# Exploring a minibinder against a fungal REM-1 domain protein

The target is a REM-1 domain-containing protein from the Agaricomycetes fungi, and the sequence used here may represent just one domain.

Target sequence: MANELDQKIQDVYKHIQTERKILEASQLLRQATNNQDVLRRNEAKIRETERSLSYFEDTLRELQARKQQQSQPDPQRYGGSASPQVG

The binding site is mostly helical, with a short loop from Thr33 to Asn35. It mixes nonpolar residues, including Ile22, Leu29 and Phe56, with charged ones such as Lys21, Arg41 and Glu48. A 94-residue minibinder meets it mainly through its own first and third helices.

Starting binder: NIDFDELNKFFKKKPKKIIIELLKLLFDVLEEFYKILKINNDKKKKKKYKEIKKEIEELKDLLDENDDDDFDDILKMIKKILKKMREFDIDFDD

A model of the two together, with the target as the first chain:
């Protein structure tokens, strides 16, 4: 159970790093050509990649929060900080 | 809420396909450089064009044979190729 959540976190993190490298390459491509058809297609890919990165960065934060919740099944206020139940 | 089945489908499907599409853009830039060489017969640009072409073709072979999910080396090669392409345009400004 915890091993699969950790694996998903690692997979999402790796995917984010791959898409960041793709975005860096697409940004360099802006400077490598004046071909307007290539530039237009590249801009569309940049926007798609930026949306995907935003989604997966939010996903990573949610998975990390689930991991915290899973390993601390909320023993009330012992430890003091995480009391997210009901006020 | 996060759907792990949807994440799995996304991961299996997408990174290699995205990189293949980026590679197609690199080939289109290379074709533009060939057209420039036909107009401007420059020895430095011809040598750089041949180097870039060889590297893109090697990259395509590596990507076609890639059956793991690690694209770090391929993406490093793409960035090096793009920097050489930028130098192709810049070298005649001086």
């Amino acid at each position: 159970m915890a091993n699969e959540l950790d694996q998903k976190i690692q997979d999402v993190y790796k995917h984010i790093q791959t898409e960041r490298k793709i975005l860096e390459a697409s940004q360099l491509l802006r400077q490598a050509t004046n071909n307007q058809d290539v530039l237009r297609r590249n801009e569309a890919k940049i926007r798609e990649t930026e949306r995907s990165l935003s989604y997966f960065e939010d996903t990573l934060r949610e998975l990390q929060a689930r991991k915290q919740q899973q390993s601390q099944p909320d023993p009330q206020r012992y430890g003091g900080s995480a009391s997210p139940q009901v006020g | 809420n996060i759907d792990f089945d949807e994440l799995n489908k996304f991961f299996k499907k997408k990174p290699k396909k995205i990189i293949i599409e980026l590679l197609k853009l690199l080939f289109d830039v290379l074709e533009e450089f060939y057209k420039i060489l036909k107009i401007n017969n420059d020895k430095k640009k011809k040598k750089k064009y041949k180097e870039i072409k060889k590297e893109i073709e090697e990259l395509k072979d590596l990507l076609d044979e890639n059956d793991d999910d690690d694209f770090d080396d391929i993406l490093k090669m793409i960035k090096k190729i793009l920097k050489k392409m930028r130098e192709f345009d810049i070298d005649f400004d001086d």

Every structure and binding outcome here is computed rather than measured. Each design modifies the best so far, called the working design, and succeeds it only if predicted to be better. Replacements are always in the binder.

## 1. Isoleucine 2 to leucine

The binder's Ile2, in a loop, rests against target Thr59, Glu62 and Leu63. Is leucine here affinity-enhancing, affinity-reducing or affinity-neutral?

Result: Predicted to be affinity-neutral. Leucine keeps all three contacts and adds target Arg66. The two similar side chains seem interchangeable here.

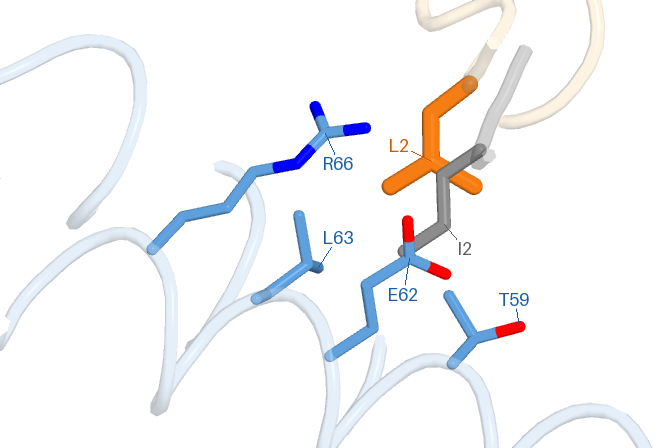
Isoleucine 2 to leucine, with the old side chain gray, the new one orange, and target Thr59, Glu62, Leu63 and Arg66 blue. Dashes in these pictures mark polar contacts in a single prediction; only those that persist from model to model count as bonds in the text.

## 2. Phenylalanine 11 to tyrosine

In the binder's first helix, Phe11 nestles among target Asp11, Val12, His15 and Phe56. Is tyrosine a gain, a loss or neutral for binding?

Result: A predicted loss. Tyrosine retains only Phe56, and binder Ile2 loses its contacts, although binder Glu32 gains target Asn35. The added hydroxyl probably fits poorly where the plain ring sat.

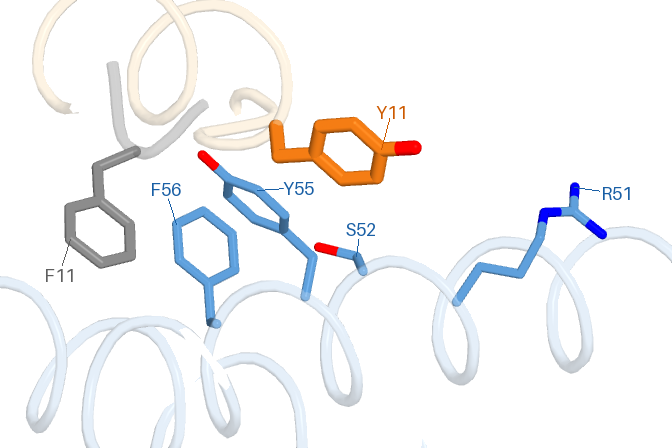
Phenylalanine 11 to tyrosine, with the old binder overlaid on the new pose, near target Tyr55 and Phe56.

## 3. Leucine 82 to phenylalanine

The binder's Leu82, in the third helix, sits against target Ala25, Leu28 and Leu29. Is phenylalanine likely to strengthen binding?

Result: No, it is predicted to weaken it greatly. No reliable binding arrangement emerges, so the new contacts are unknown. A rigid ring may be too bulky for this nonpolar patch.

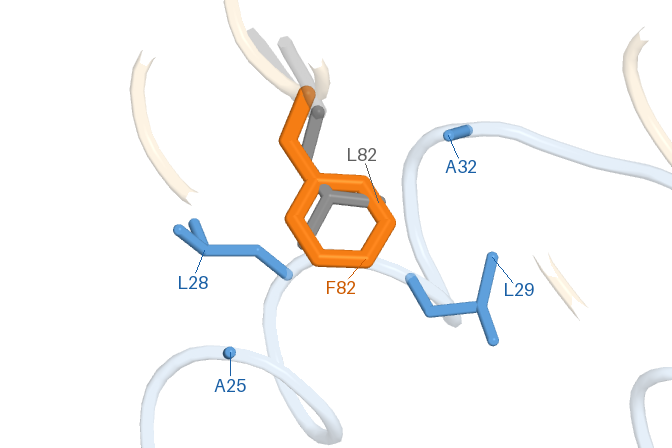
Leucine 82 to phenylalanine, beside target Ala25, Leu28, Leu29 and Ala32.

## 4. Leucine 75 to tryptophan

Also in the third helix, binder Leu75 touches target Lys21 and Ile22. Would tryptophan raise affinity, lower it or leave it unchanged?

Result: Predicted affinity falls. Tryptophan touches the same pair, but contacts elsewhere disappear, including binder Ile19 with target Ile22 and binder Arg86's packing against target Gln31. The larger ring may nudge the helices out of place.

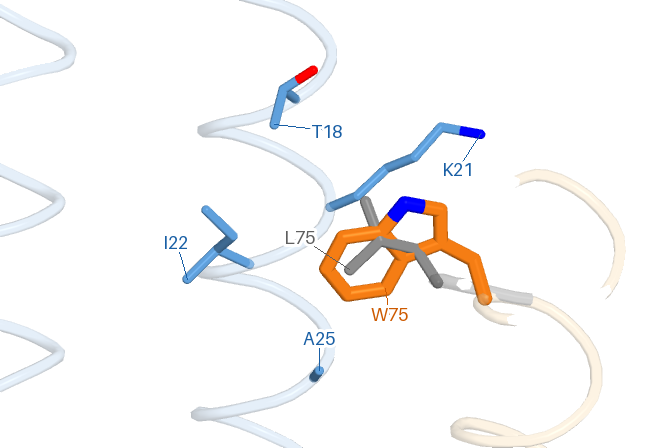
Leucine 75 to tryptophan, beside target Thr18, Lys21, Ile22 and Ala25.

## 5. Lysine 14 to asparagine

The binder's Lys14, in the first helix, forms a salt bridge with target Glu48. Does asparagine count as a gain, a loss or neutral?

Result: A large predicted loss. Asparagine only grazes target His15 and Glu19, and binder Glu21 now lies near the like-charged target Glu48. This acidic area seems to need a long, positive side chain.

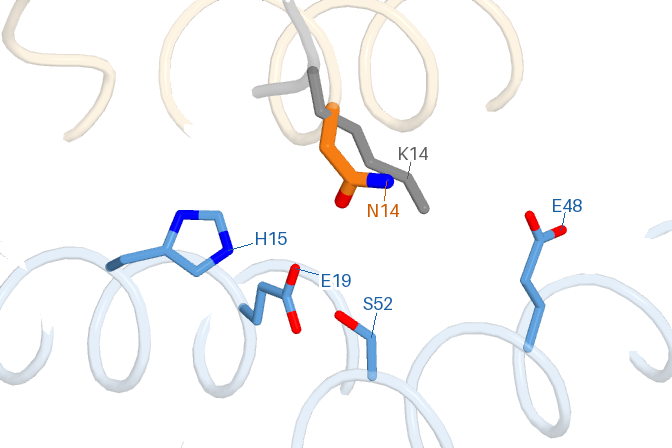
Lysine 14 to asparagine, near target His15, Glu19, Glu48 and Ser52.

## 6. Aspartate 72 to isoleucine

In the third helix, binder Asp72 pairs its charge with target Lys21. Is isoleucine likely to tighten binding?

Result: No, the prediction is weaker binding. Isoleucine makes only glancing contact with target Gln17, Thr18 and Lys21, apparently too little to repay the lost salt bridge.

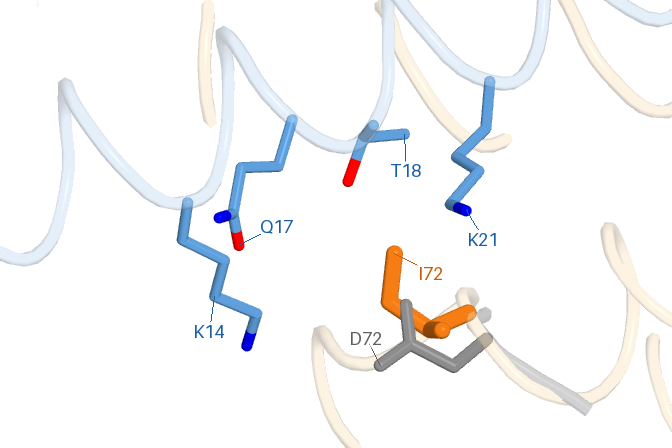
Aspartate 72 to isoleucine, near target Lys14, Gln17, Thr18 and Lys21.

## 7. Leucine 7 to alanine and leucine 22 to tyrosine

Both sit in the binder's first helix. Leu7 leans on target Phe56 and Thr59, while Leu22 just brushes target Ala25, Ser26 and Leu29. Is the pair affinity-enhancing, affinity-reducing or affinity-neutral?

Result: Strongly affinity-reducing in the prediction, with no dependable bound structure. Alanine may remove useful packing, or tyrosine may crowd the interface, but their effects cannot be separated.

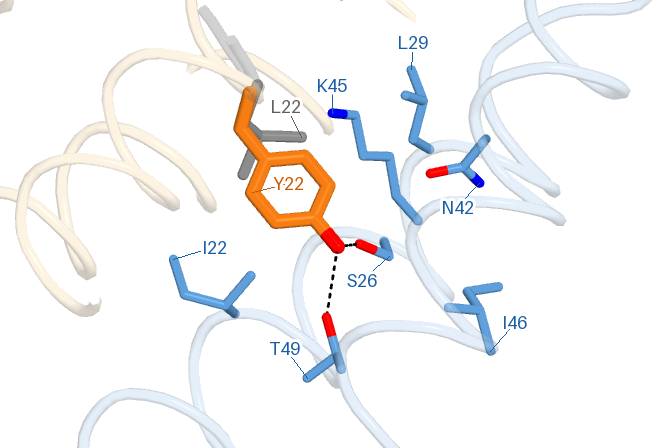
Leucine 22 to tyrosine, among target residues including Ser26, Leu29, Asn42 and Lys45.

## 8. Glutamate 32 to aspartate

The binder's Glu32, in the first helix, hydrogen-bonds to Thr33 in the target's loop. Is the shorter aspartate a gain, a loss or neutral?

Result: Neutral, as modelled. Aspartate hydrogen-bonds to target Asn35 instead, and binder Leu7 loses target Thr59. The loop appears to offer comparable polar partners.

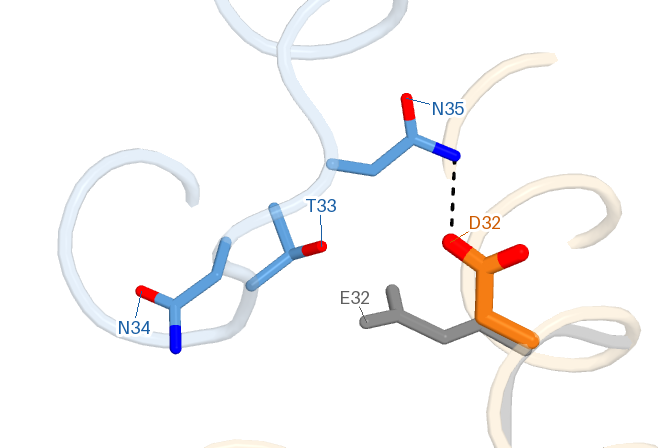
Glutamate 32 to aspartate, beside target Thr33, Asn34 and Asn35.

## 9. Lysine 14 to arginine

The working design still has Lys14, bridging to target Glu48. Is arginine likely to strengthen binding?

Result: No, the predicted effect is neutral. Arginine keeps that bridge, adds another to target Glu19 and hydrogen-bonds to target Ser52. Set beside asparagine, this suggests that reach and positive charge matter more than extra polar contacts.

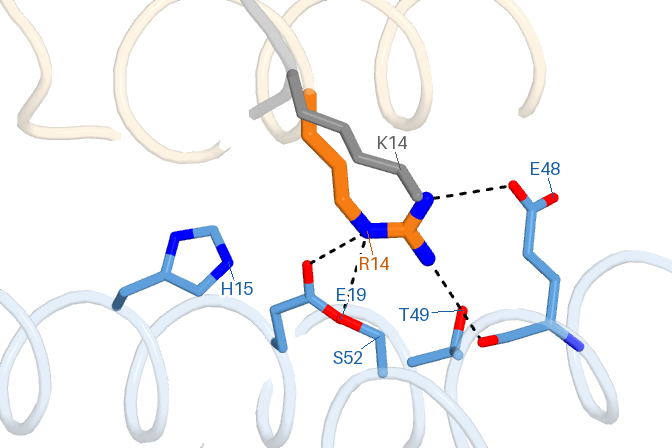
Lysine 14 to arginine, near target Glu19, Glu48 and Ser52.

## 10. Glutamate 21 to lysine

In the first helix, binder Glu21 forms a salt bridge with target Lys45. Does reversing its charge enhance affinity, reduce it or make no difference?

Result: It reduces predicted affinity. The lysine bridges to target Glu48 instead, while binder Phe4 gains target Glu4 and binder Ile2 loses target Thr59. The new pairing may be a poor trade because binder Lys14 already serves Glu48.

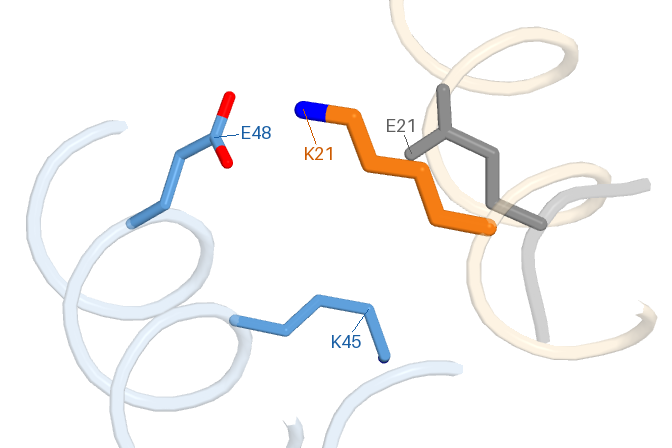
Glutamate 21 to lysine, beside target Lys45 and Glu48.

## 11. Phenylalanine 4 to leucine

Early in the first helix, binder Phe4 lies against target Lys8 and Leu63. Is leucine a gain, a loss or neutral?

Result: Computed as neutral. Leucine keeps Lys8, but neither it nor binder Ile2 touches target Leu63, suggesting that this contact is dispensable.

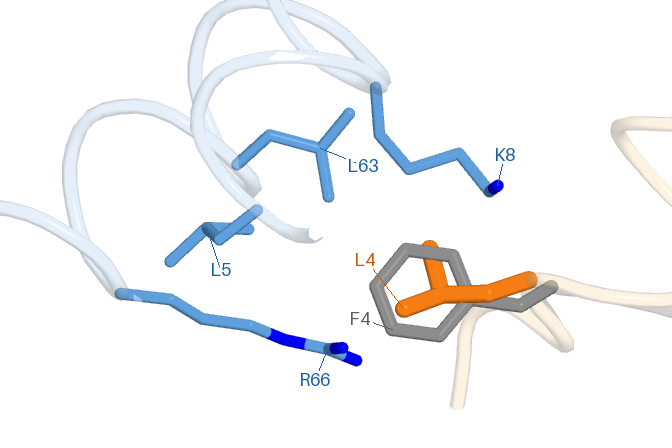
Phenylalanine 4 to leucine, near target Leu5, Lys8, Leu63 and Arg66.

## 12. Lysine 79 to isoleucine

The binder's Lys79, in the third helix, bridges to target Glu24 and lies across target Ala25 and Leu28. Is isoleucine likely to improve binding?

Result: No, binding is expected to weaken. Isoleucine touches all three but cannot form the salt bridge. Lysine probably suits this spot by combining a nonpolar stem with a charged tip.

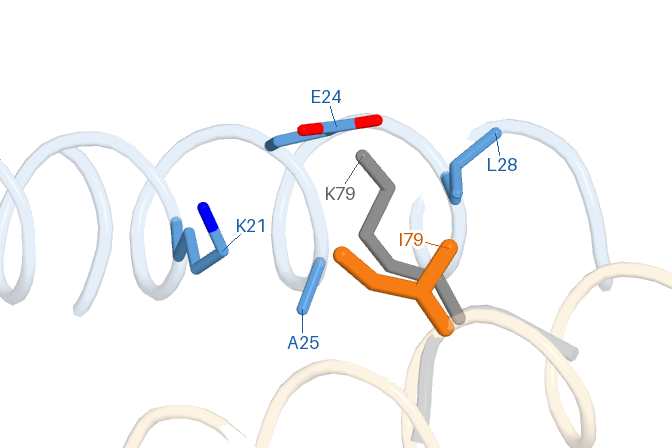
Lysine 79 to isoleucine, beside target Glu24, Ala25 and Leu28.

## 13. Arginine 86 to tyrosine

Further along that helix, binder Arg86 rests on target Gln31 and hydrogen-bonds to it. Is tyrosine affinity-enhancing, affinity-reducing or affinity-neutral?

Result: Affinity-neutral by prediction. Tyrosine keeps the packing without the hydrogen bond, which therefore seems optional. Binder Ile2 also loses target Thr59, and binder Leu75 loses target Lys21.

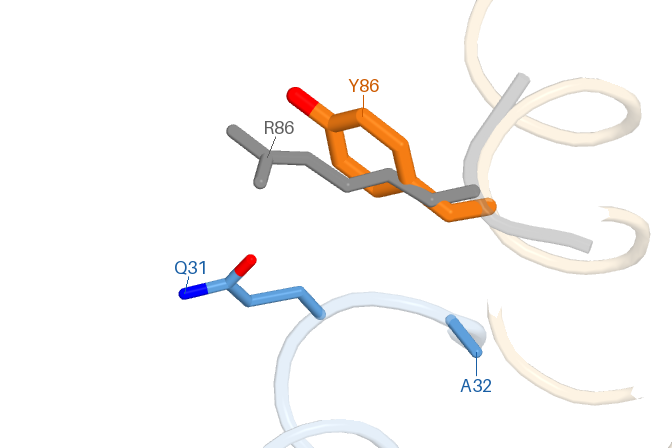
Arginine 86 to tyrosine, beside target Gln31 and Ala32.

## 14. Phenylalanine 4 to tryptophan and aspartate 89 to lysine

Binder Phe4 touches target Lys8 and Leu63, while binder Asp89, in the third helix, has no consistent target partner. Is the pair a gain, a loss or neutral?

Result: A predicted gain, and this becomes the working design. Tryptophan keeps both contacts and adds target Val12. Lysine reaches target Ala32, Thr33 and Asn34, while binder Ile2 loses its contacts. Broader packing at either end of the site could explain the gain, but neither replacement is tested alone.

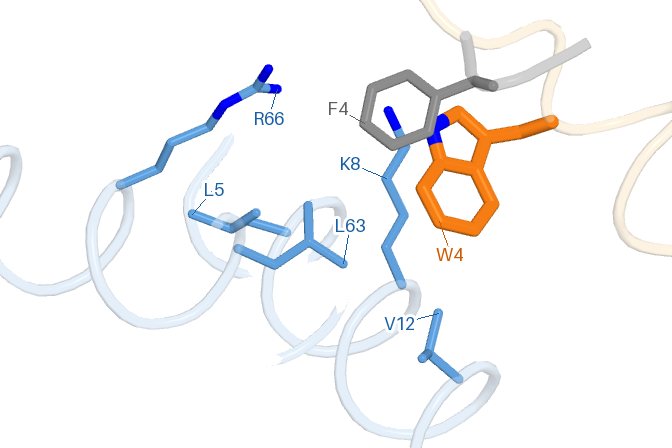
Phenylalanine 4 to tryptophan, near target Lys8, Val12 and Leu63.

## 15. Glutamate 32 to aspartate, alongside Trp4 and Lys89

Binder Glu32 still hydrogen-bonds to target Thr33. Is aspartate likely to strengthen binding in this setting?

Result: No, it is again predicted to be neutral. The same switch to target Asn35 occurs, apparently an even exchange, so Glu32 stays.

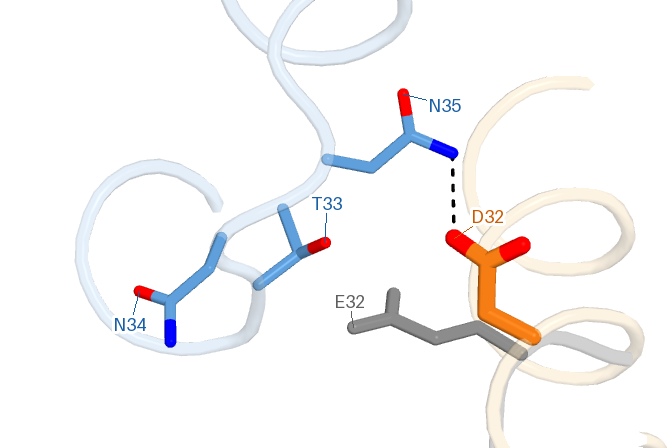
Glutamate 32 to aspartate, next to target Thr33, Asn34 and Asn35.

## 16. Proline 15 to glutamine

Within the first helix, binder Pro15 contacts target His15 and Thr18. Would glutamine raise affinity, lower it or leave it unchanged?

Result: Predicted affinity rises, and glutamine joins the working design. It keeps Thr18 and hydrogen-bonds to target Glu19 and the backbone of target His15. Binder Asn8 and Lys12 also engage that histidine. Binder Trp4 gains a hydrogen bond to target Asp11 but loses target Leu63, and binder Leu7 and Phe10 leave target Phe56.

Glutamine probably helps by supplying polar bonds that proline cannot, and removing proline may also steady the helix.

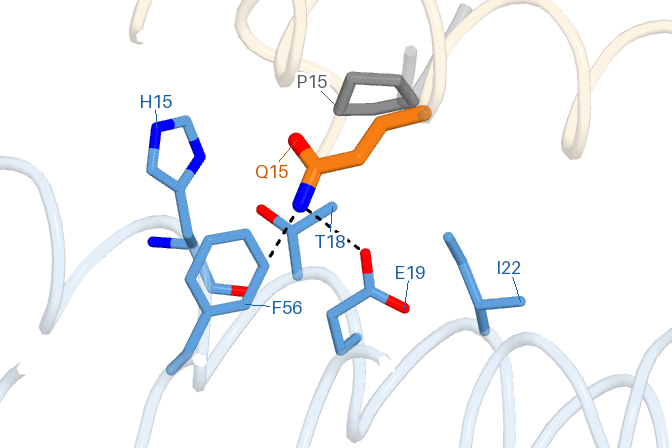
Proline 15 to glutamine, near target His15, Thr18 and Glu19.

## 17. Isoleucine 19 to tyrosine and valine 29 to isoleucine

In the binder's first helix, Ile19 touches target Ile22, and Val29 touches target Thr33. Is enlarging both a gain, a loss or neutral?

Result: A modelled loss. Tyrosine keeps Ile22, and isoleucine adds target Leu29 and Val38. However, binder Phe11, Lys12 and Gln15 all lose interactions with target His15. Added bulk may shift the helix, though either replacement could be responsible.

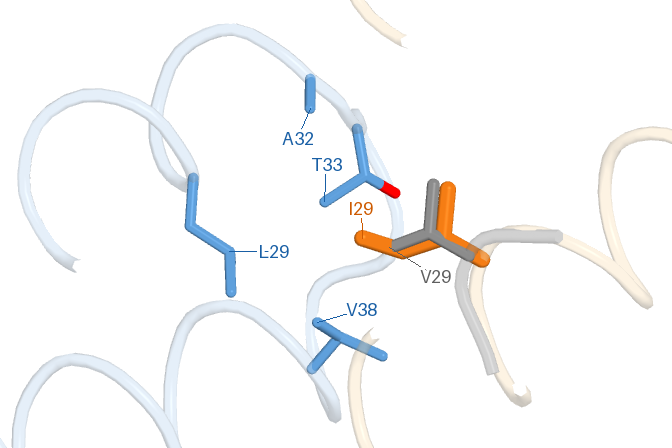
Valine 29 to isoleucine, beside target Leu29, Thr33 and Val38.

## 18. Leucine 7 to lysine and glutamate 32 to glutamine

Binder Leu7 now only skims target Tyr55, and binder Glu32 hydrogen-bonds to target Thr33. Is this pair likely to strengthen binding?

Result: No, predicted binding is about the same. Lysine finds no lasting partner, and glutamine bonds to target Asn35. Binder Val29 gains target Val38, while binder Lys83 loses target Leu28. Both positions seem tolerant here, although opposing effects could cancel.

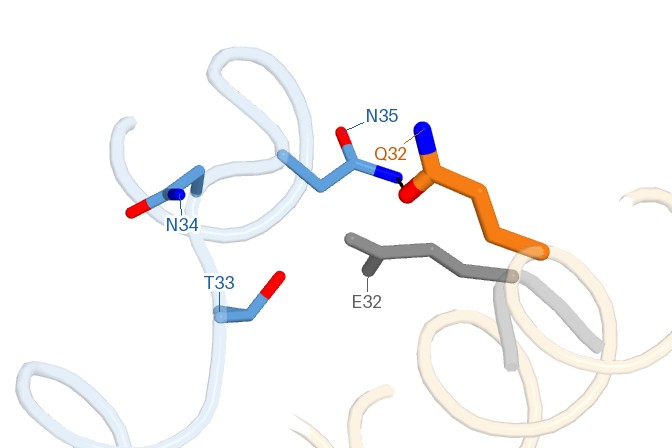
Glutamate 32 to glutamine, beside target Thr33, Asn34 and Asn35.

## 19. Leucine 25 to methionine

The binder's Leu25, in the first helix, fits among target Leu29, Val38, Arg41 and Asn42. Is methionine affinity-enhancing, affinity-reducing or affinity-neutral?

Result: Expected to be affinity-neutral. Methionine keeps all four partners, probably filling the space much as leucine does. Elsewhere, binder Gln15 reaches target Ile22, while binder Asp28 nears the like-charged target Asp37.

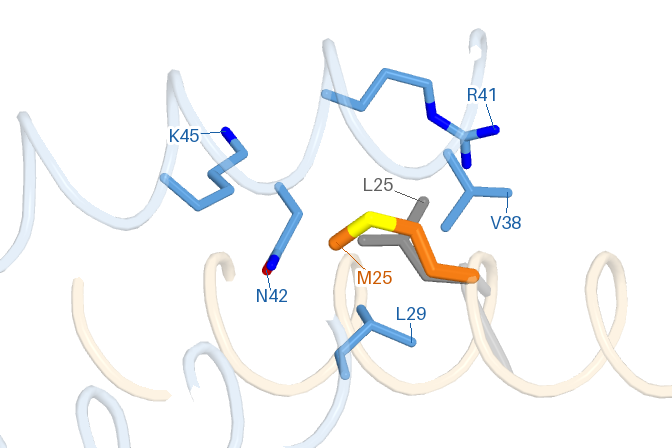
Leucine 25 to methionine, among target Leu29, Val38, Arg41 and Asn42.

## What this target wants

The best overall is design 16, carrying phenylalanine 4 to tryptophan, proline 15 to glutamine and aspartate 89 to lysine. It is predicted to bind better than the starting design, and its interface is modelled with confidence.

Final binder: NIDWDELNKFFKKKQKKIIIELLKLLFDVLEEFYKILKINNDKKKKKKYKEIKKEIEELKDLLDENDDDDFDDILKMIKKILKKMREFKIDFDD

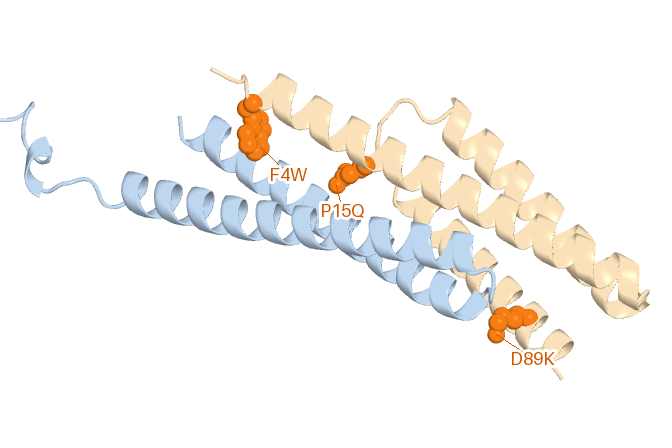
The final complex, with the target pale blue, the binder pale orange and the side chains that differ from the start as orange spheres.

The predictions favor moderately sized nonpolar side chains at the center: binder Leu75 and Leu82 against the target surface from Ile22 to Leu29, and leucine or methionine at binder position 25. Near target His15, they favor phenylalanine at binder position 11 and hydrogen-bonding glutamine at 15. Binder Trp4 and Lys89 are supported as a pair, while positions 2, 32 and 86 tolerate the alternatives tried.

Around that center, they favor complementary charges: lysine or arginine at binder position 14 near target Glu48, binder Glu21 near target Lys45, binder Asp72 opposite target Lys21, and binder Lys79 opposite target Glu24. They argue against removing or reversing those charges, adding a hydroxyl to binder Phe11, or putting large rings at binder positions 75 and 82.